Mutating an antibody Fv against arsenate reductase

The target, arsenate reductase (glutaredoxin): MIQIYHNSRCGKSRECLAFLEDSGKEYEVVKYLENVPTFEELKSIIEKLGIKPIELVRQKEKVWIENFKNQTMSDDLIIQTMLNNPILIERPIVINGKKAVIARPLENAATII

The starting antibody Fv, numbered sequentially along each chain: VH: EVKLVESGGGLVKLGGSLKLSCAASGFDFSKEMMSWVRQTPEKRLELVAAISKDGSKAYYPDTVKGLFTISRDNAKNTLYLQMSRLKSEDTALYYCTRALFNSKYQLILAYWGQGTSVTVSS VL: DIVLTQSTSSLSASLGDRVTITCRASQDIDDSLSWYQQRPDGTVKLLIYYEDDLASGVPSRFSGSGSGTDYSLTITNLEQEDIATYFCQQDVDPPDVTFGGGTKLEIK

Modelled complex:
């Protein structure tokens, strides 16, 4: 089952949703701002992405700049910070089994579906 | 080269009607979502109508709902705006636009015509 | 409706300058913001969409930035052809869209 971690107010997230609809493949929408993942779920996603947790953070957000930018943080603390502030999670994320991508650019999603 | 050429503007009396046309070329018109945007004399831009690629769904803001009708003829590559019961606030430059994405999830206006002027006089 | 405010209605600058045009939304629009250039002859061109993606054929001296409610268009190395009025536009919940009031850029 393909999953998209989706923010409907984000244009790139909506573009990716449209791509999945047009593909004809079965998928599930995860509205992560309303249904925040568990620590274990987000950590698993980051492992599938093959990135460090800091690379998933939307570091231009005011909440990050004002509260966290100048701190030395462990990977686990960065993950917990995103869970406490889900707007910080970069979107959209497409997950297909053991593979995941950030669909920025959208073409990344095509490589795993 | 994408081309959008509006026509049908002019001077019209309060309460009158006018039909605008937009001739499209340089792309497959039948595959693209289209819109009308107007610019008031105060230079404000306002969407006045949008239409799906097959013409089956149309959107209007409340300001013109029930007064304006967007339509398309995909065989003629032409977009239309039928305007009724025109008011002084409908005086504007009317642009034909083509969306960047053919999707209900965005409305981003990649291509604009030159505009056709509508003046509503007393 | 989501109101977009471009607090500067008119801006004067010199060729070669760097200018920044701002757009503030009445609520969070999550990077669903586009910028348009309207030249004096009335021609309109999409510059930027999704907050910072350059539209096809737009020079790299144009860039977008911002998040949440606060967005900016930056133009570097101003050229004569950049004389125009610049509009922001949101599409956070399409097809319901609104535009900013515009910022007219003049070159001395």
């Amino acid at each position: 089952m393909i999953q998209i971690y989706h923010n409907s107010r984000c244009g790139k997230s909506r573009e990716c949703l449209a791509f999945l609809e047009d593909s004809g493949k079965e998928y599930e929408v995860v509205k992560y701002l309303e249904n925040v993942p568990t620590f274990e779920e987000l950590k698993s996603i980051i492992e599938k992405l093959g990135i460090k947790p800091i690379e998933l953070v939307r570091q231009k957000e005011k909440v990050w700049i004002e509260n966290f930018k100048n701190q030395t943080m462990s990977d686990d603390l960065i993950i917990q910070t995103m869970l406490n502030n889900p707007i910080l999670i970069e979107r959209p994320i497409v997950i297909n089994g053991k593979k995941a991508v950030i669909a920025r650019p959208l073409e990344n999603a095509a490589t795993i579906i | 080269e994408v081309k959008l050429v509006e026509s049908g503007g002019g001077l019209v009396k309060l309460g009158g009607s006018l039909k605008l046309s937009c001739a499209a070329s340089g792309f497959d018109f039948s595959k693209e979502m289209m819109s009308w945007v107007r610019q008031t004399p105060e230079k404000r831009l306002e969407l006045v109508a949008a239409i799906s690629k097959d013409g089956s769904k149309a959107y209007y803001p409340d300001t013109v709902k029930g007064l304006f009708t967007i339509s398309r003829d995909n065989a003629k590559n032409t977009l239309y705006l039928q305007m009724s019961r025109l008011k002084s606030e409908d005086t504007a430059l009317y642009y034909c636009t083509r969306a960047l994405f053919n999707s209900k999830y965005q409305l981003i206006l990649a291509y604009w015509g030159q505009g056709t002027s509508v003046t509503v006089s007393s | 409706d989501i109101v977009l405010t471009q607090s500067t209605s008119s801006l004067s600058a010199s060729l070669g300058d760097r200018v920044t045009i701002t757009c503030r939304a009445s609520q969070d629009i999550d990077d669903s913001l586009s910028w348009y250039q309207q030249r004096p002859d009335g021609t309109v061109k999409l510059l930027i969409y999704y907050e910072d993606d350059l539209a096809s054929g737009v020079p790299s001296r144009f860039s977008g930035s911002g998040s949440g409610t606060d967005y900016s268009l930056t133009i570097t190395n101003l050229e004569q052809e950049d004389i125009a009025t610049y509009f922001c536009q949101q599409d956070v919940d399409p097809p319901d869209v609104t535009f900013g009031g515009g910022t007219k850029l003049e070159i001395k």

All structures and binding effects described here are computed, not measured.

1. Light-chain I29→L + S32→R, both in CDR-L1, is predicted to weaken binding greatly. In the starting design, light-chain I29 only grazes target R9, while light-chain S32 hydrogen-bonds to target R14 and the backbone of R9 and G11. The mutant has no reliable pose. A long, positive side chain probably fits poorly between the target's arginines, though the two mutations cannot be judged separately. The starting design remains the current lead.

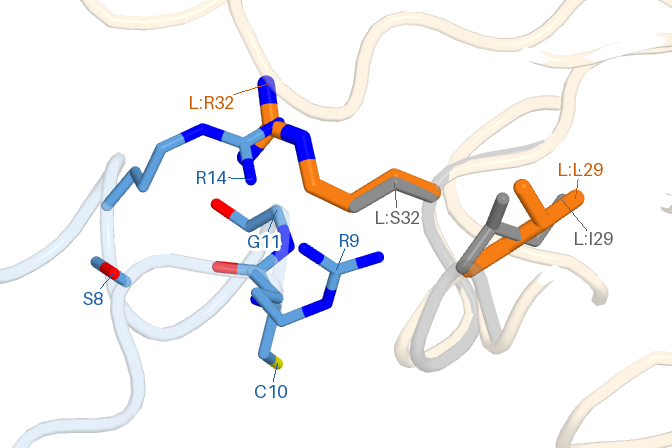
Light-chain I29→L + S32→R laid onto the earlier pose near target R9, G11 and R14, with old side chains gray, new ones orange and target residues blue. Here and below, any dashes link polar atoms that lie close in one sampled model; the text counts only contacts that most of the models share.

2. Against the target, the light-chain D31→L + S32→Y design is predicted to perform far worse than the current lead. Light-chain D31 forms salt bridges with a basic cluster in the target's loops: R58, K60 and R91. Leucine cannot supply that charge, and tyrosine puts a large ring in place of the small serine next door. Either could explain why the antibody can no longer be placed with confidence. Both are dropped.

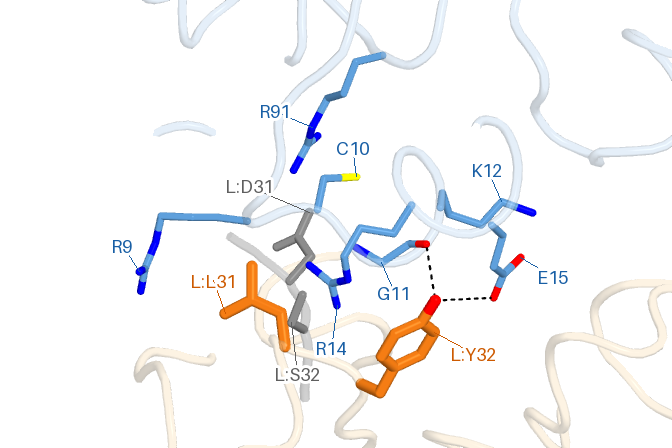
Light-chain D31→L + S32→Y with target R9, G11, R14 and R91.

3. Computed for light-chain D31→W + D91→T: much weaker binding than the current lead. Light-chain D31 again gives up the charge that suits the basic cluster, while light-chain D91 in CDR-L3 loses the carboxylate that pairs with target R14. No trustworthy pose emerges, plausibly because removing acids leaves this positive surface poorly matched. The lead is unchanged.

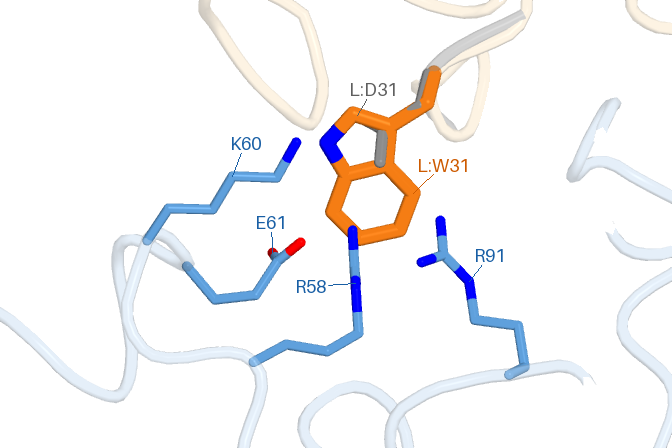
Light-chain D31→W laid onto the earlier pose, with target R58, K60, E61 and R91.

4. For the light-chain D30→G design, we'd expect weaker binding than the current lead's. The CDR-L1 aspartate hydrogen-bonds to target N7, and both rests against and forms a salt bridge with target R9, which glycine hardly reaches. Neighbouring light-chain D31 also trades its salt bridges to target R58, K60 and R91 for contacts with R9, C10 and G11. Glycine's flexibility may let the loop rearrange, spreading the cost beyond the mutated residue. It is not kept.

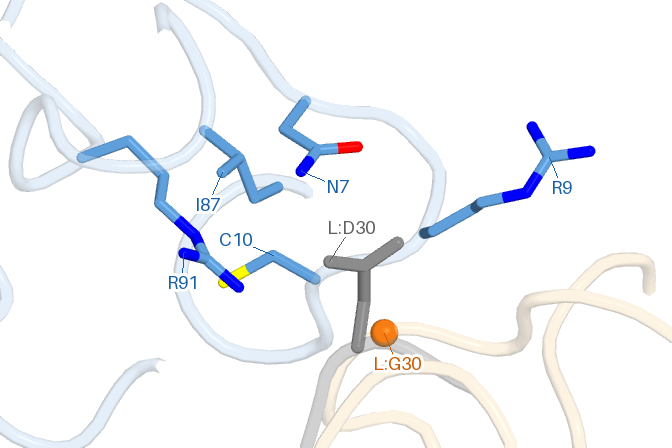
Light-chain D30→G with target N7, R9, C10 and R91.

5. By the model's reckoning, the light-chain D30→T + D91→A design is a far weaker binder than the current lead. The two aspartates pair with target R9 and R14 respectively, and neither replacement is charged. Without a dependable pose, the new contacts are unknown, and this design cannot show which loss matters more. The lead stands.

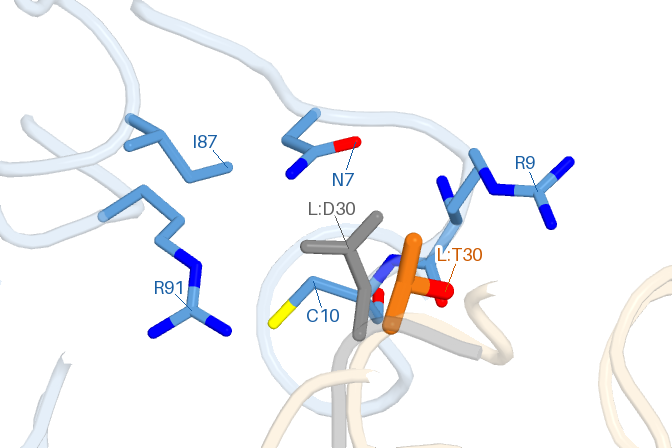
Light-chain D30→T laid onto the earlier pose, with target N7, R9, C10 and R91.

6. Light-chain D91→L, alone in CDR-L3, is predicted to weaken binding sharply. The aspartate holds target R14 through a salt bridge and a backbone hydrogen bond, and with leucine the complex has no convincing arrangement. Leucine is roughly similar in size and shape but nonpolar, which suggests that the arginine needs an acidic partner here. The mutation is discarded.

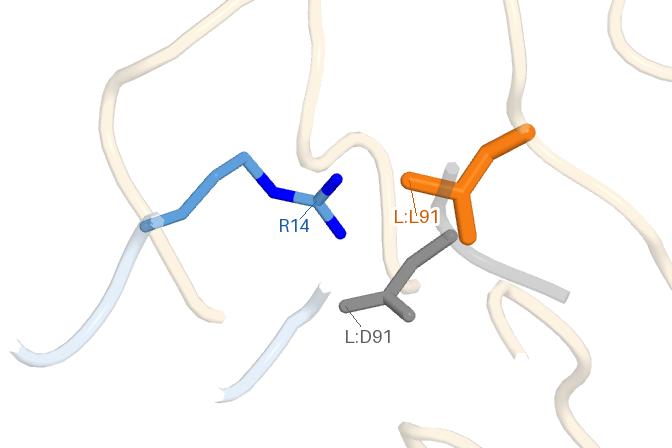
Light-chain D91→L with target R14.

7. Against the target, the light-chain I29→W design is modelled as performing far worse than the current lead. Tryptophan lies against target R9, which isoleucine only brushed, but its neighbours pay. Light-chain D30 gains backbone hydrogen bonds to target R9 and G11, yet loses its bond to N7 and its packing against R9, and approaches the like-charged target E61. Light-chain D31 loses its salt bridge to target R58. The bulky ring seems to distort CDR-L1, and isoleucine stays.

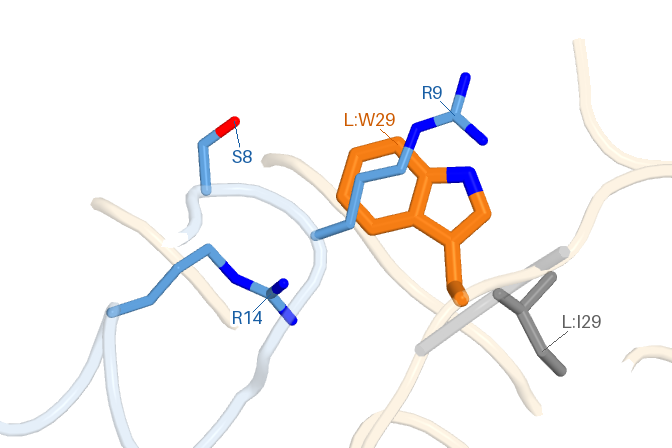
Light-chain I29→W with target S8, R9 and R14.

8. Computed for heavy-chain Q106→E + light-chain D28→E: much weaker binding. In the current lead, heavy-chain Q106 in CDR-H3 lightly touches target G11, R14 and E15, and light-chain D28 makes a backbone hydrogen bond to target R9. The mutant's placement is too uncertain to read. Repulsion between the new heavy-chain glutamate and target E15 is one possibility, but the longer light-chain acid could also contribute. Neither is retained.

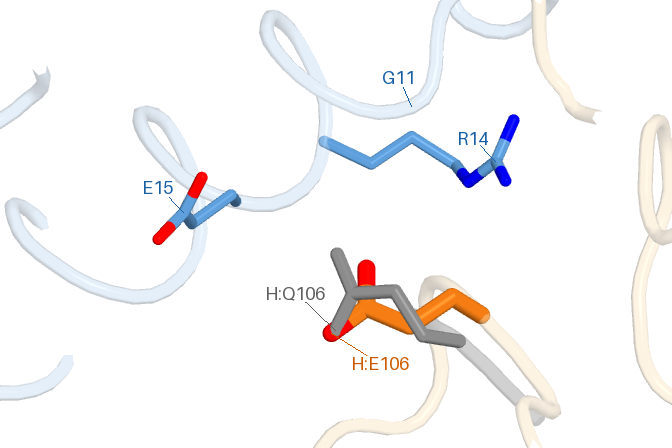
Heavy-chain Q106→E with target G11, R14 and E15.

9. By the model's reckoning, the heavy-chain Q106→N + light-chain D52→E design is a stronger binder than the current lead. Asparagine keeps the neutral amide on a shorter side chain and turns a glancing contact with target R14 into a hydrogen bond. In CDR-L2, the glutamate skims target K12 as the aspartate did, and just reaches target R104. The hydrogen bond is a plausible contributor, although neither mutation is tested alone. This design becomes the current lead.

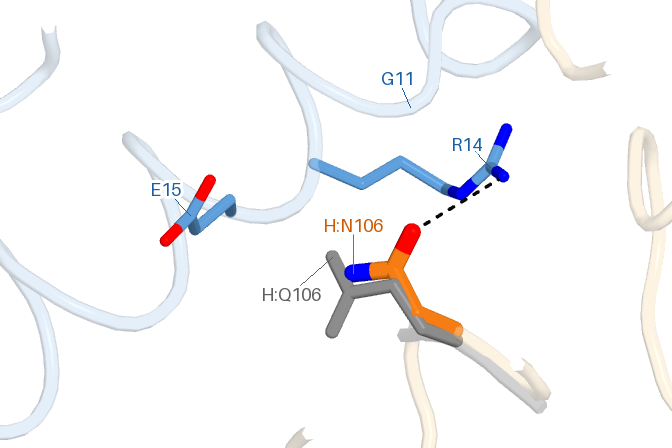
Heavy-chain Q106→N with target G11, R14 and E15.

10. Heavy-chain K104→P, in CDR-H3, is predicted to weaken binding relative to the current lead. Neither lysine nor proline makes a lasting contact with the target here, so the contacts do not explain the result. Proline restricts the backbone and removes its amide hydrogen, which might disturb the loop's shape. Lysine stays.

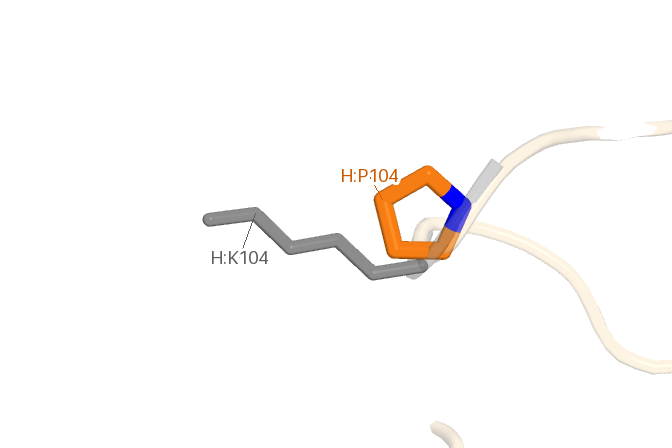
Heavy-chain K104→P, with no target residue close enough to be drawn.

11. Against the target, the light-chain D30→E + S32→R design is expected to perform far worse than the current lead. In that lead, light-chain D30 engages target N7 and R9 and makes a backbone hydrogen bond to target R91, while light-chain S32 bonds to target R9, G11 and R14. Both replacements are longer, and no credible pose results. Every design that enlarges this serine fares badly, which suggests a tight space, though each carries a second mutation. The pair is dropped.

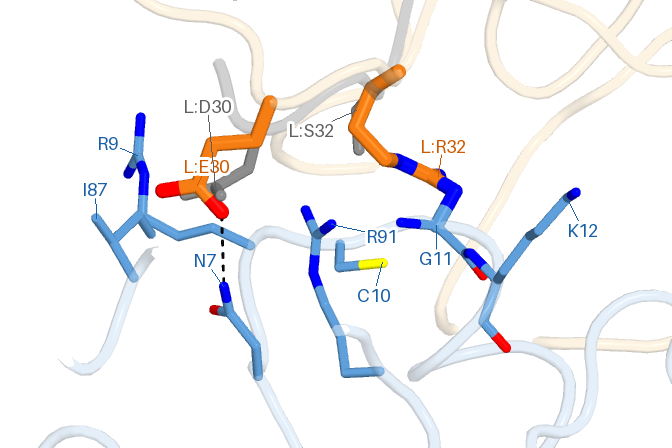
Light-chain D30→E + S32→R with target N7, R9, G11 and R91.

12. Computed for heavy-chain Y105→W + N106→Y: much weaker binding than the current lead. Heavy-chain Y105 lies along a target helix, against R14, L17, A18 and E21, with a hydrogen bond to E21 and a backbone one to R14. Tryptophan holds none of these contacts steadily. The new tyrosine beside it leans on target R14 but lacks asparagine's hydrogen bond. Further off, light-chain Y50 loses its hydrogen bond to target E15, light-chain D53 nears that same acid, and light-chain D70 loses its salt bridge to target K62. The added bulk appears to shift the whole interface, and the lead is unchanged.

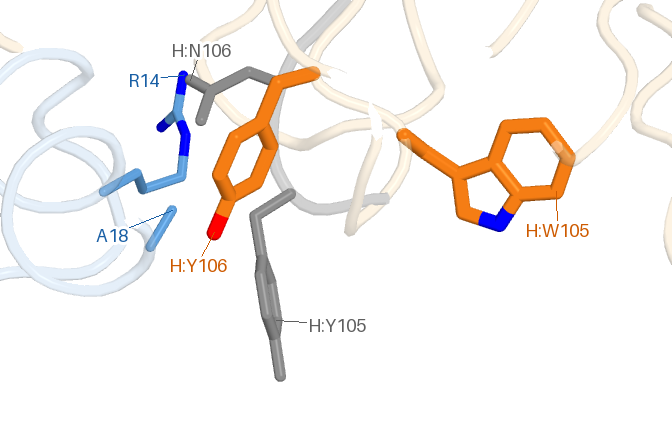
Heavy-chain Y105→W + N106→Y with target R14 and A18, the old binder laid onto the new pose.

13. For the heavy-chain F101→K design, we'd expect stronger binding than the current lead's. The CDR-H3 phenylalanine rests against target E15, whereas the lysine has no persistent contact in this model. The gains appear nearby: heavy-chain K104 meets target A18 and forms a salt bridge with target D22, and heavy-chain N106 hydrogen-bonds to the backbone of target G11. Swapping a nonpolar ring for a flexible, positive side chain may help the loop settle against this acidic part of the helix. This design becomes the current lead.

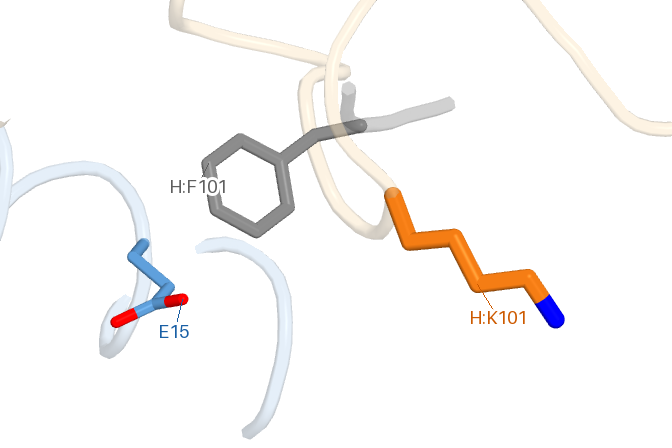
Heavy-chain F101→K with target E15.

14. By the model's reckoning, the light-chain E52→D + D96→S design is about as good a binder as the current lead. Restoring aspartate in CDR-L2 removes only a faint contact with target R104, and light-chain position 96 in CDR-L3 has no stable target contact with either side chain. The tie hints that the heavy-chain asparagine matters more than the light-chain glutamate in design 9. The current lead is kept.

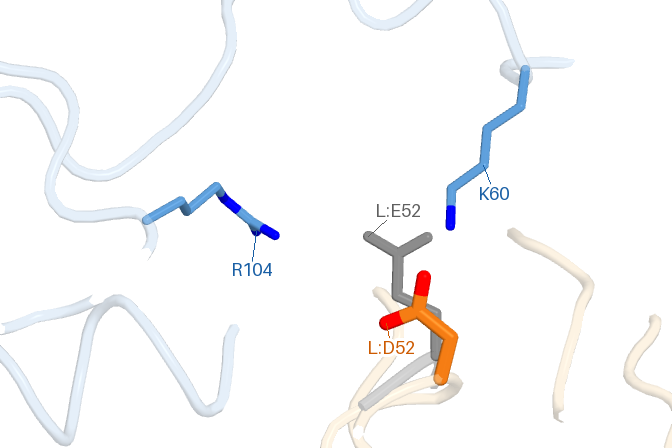
Light-chain E52→D with target K60 and R104.

15. Heavy-chain S103→T + light-chain D30→S, in CDR-H3 and CDR-L1, is predicted to strengthen binding. Threonine, with its extra methyl group, packs against target A18, where serine had no regular contact. The new light-chain serine gives up the salt bridge to target R9 but still lies against it, keeps the backbone hydrogen bond to target R91, and adds a hydrogen bond to target N7 and packing against C10. Elsewhere, heavy-chain K101 now packs and forms a salt bridge with target E15, and light-chain Q27 hydrogen-bonds to target R9, while heavy-chain K104 lets go of target A18, E21 and D22. A closer fit may outweigh the lost charge pairs, but the credit cannot be divided between the mutations. Both are carried forward.

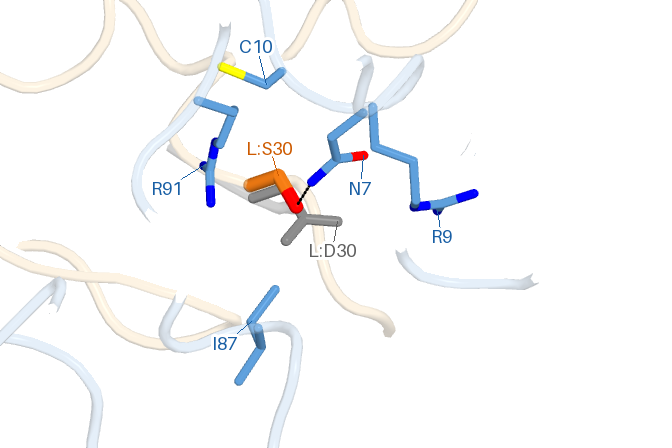
Light-chain D30→S with target N7, R9, C10 and R91.

Design 15 is the best overall, with a confidently modelled interface and far better predicted binding than the start. It carries heavy-chain F101→K + S103→T + Q106→N and light-chain D30→S + D52→E.

Its sequence: VH: EVKLVESGGGLVKLGGSLKLSCAASGFDFSKEMMSWVRQTPEKRLELVAAISKDGSKAYYPDTVKGLFTISRDNAKNTLYLQMSRLKSEDTALYYCTRALKNTKYNLILAYWGQGTSVTVSS VL: DIVLTQSTSSLSASLGDRVTITCRASQDISDSLSWYQQRPDGTVKLLIYYEEDLASGVPSRFSGSGSGTDYSLTITNLEQEDIATYFCQQDVDPPDVTFGGGTKLEIK

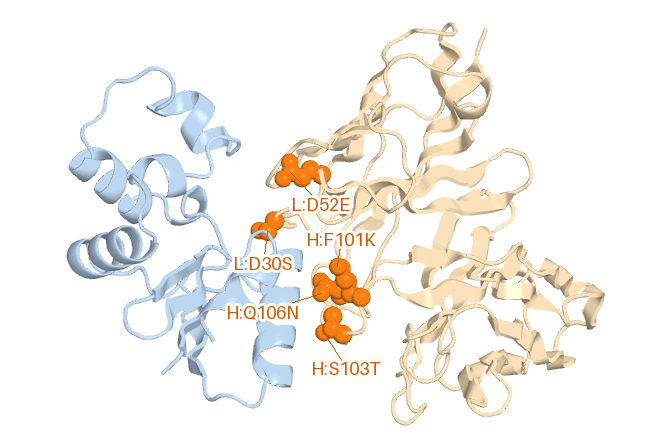
The whole final complex, with the target pale blue, the antibody pale orange and side chains that differ from the start as orange spheres.

Against this target, the predictions favor an acidic light chain facing the basic residues. The clearest case is light-chain D91, paired with target R14. Light-chain D31, facing target R58, K60 and R91, also looks important, though it is only mutated alongside other positions. Light-chain E51, D53 and D70 pair with target K60, K12 and K62 respectively, and light-chain Y50 covers target G11, K12 and E15, but these positions are untested. Beside the target's R9 loop, small polar side chains are favored, with serine at light-chain positions 30 and 32.

Along the target helix, the predictions favor heavy-chain lysine at 101 near target E15, threonine at 103 against target A18, tyrosine at 105 reaching from target R14 to E21, and a short neutral amide at 106 for target R14. They argue against stripping the charge from light-chain 31 or 91, adding bulk at light-chain 29 or 32 or at heavy-chain 105 and 106 together, and placing glycine at light-chain 30 or proline at heavy-chain 104.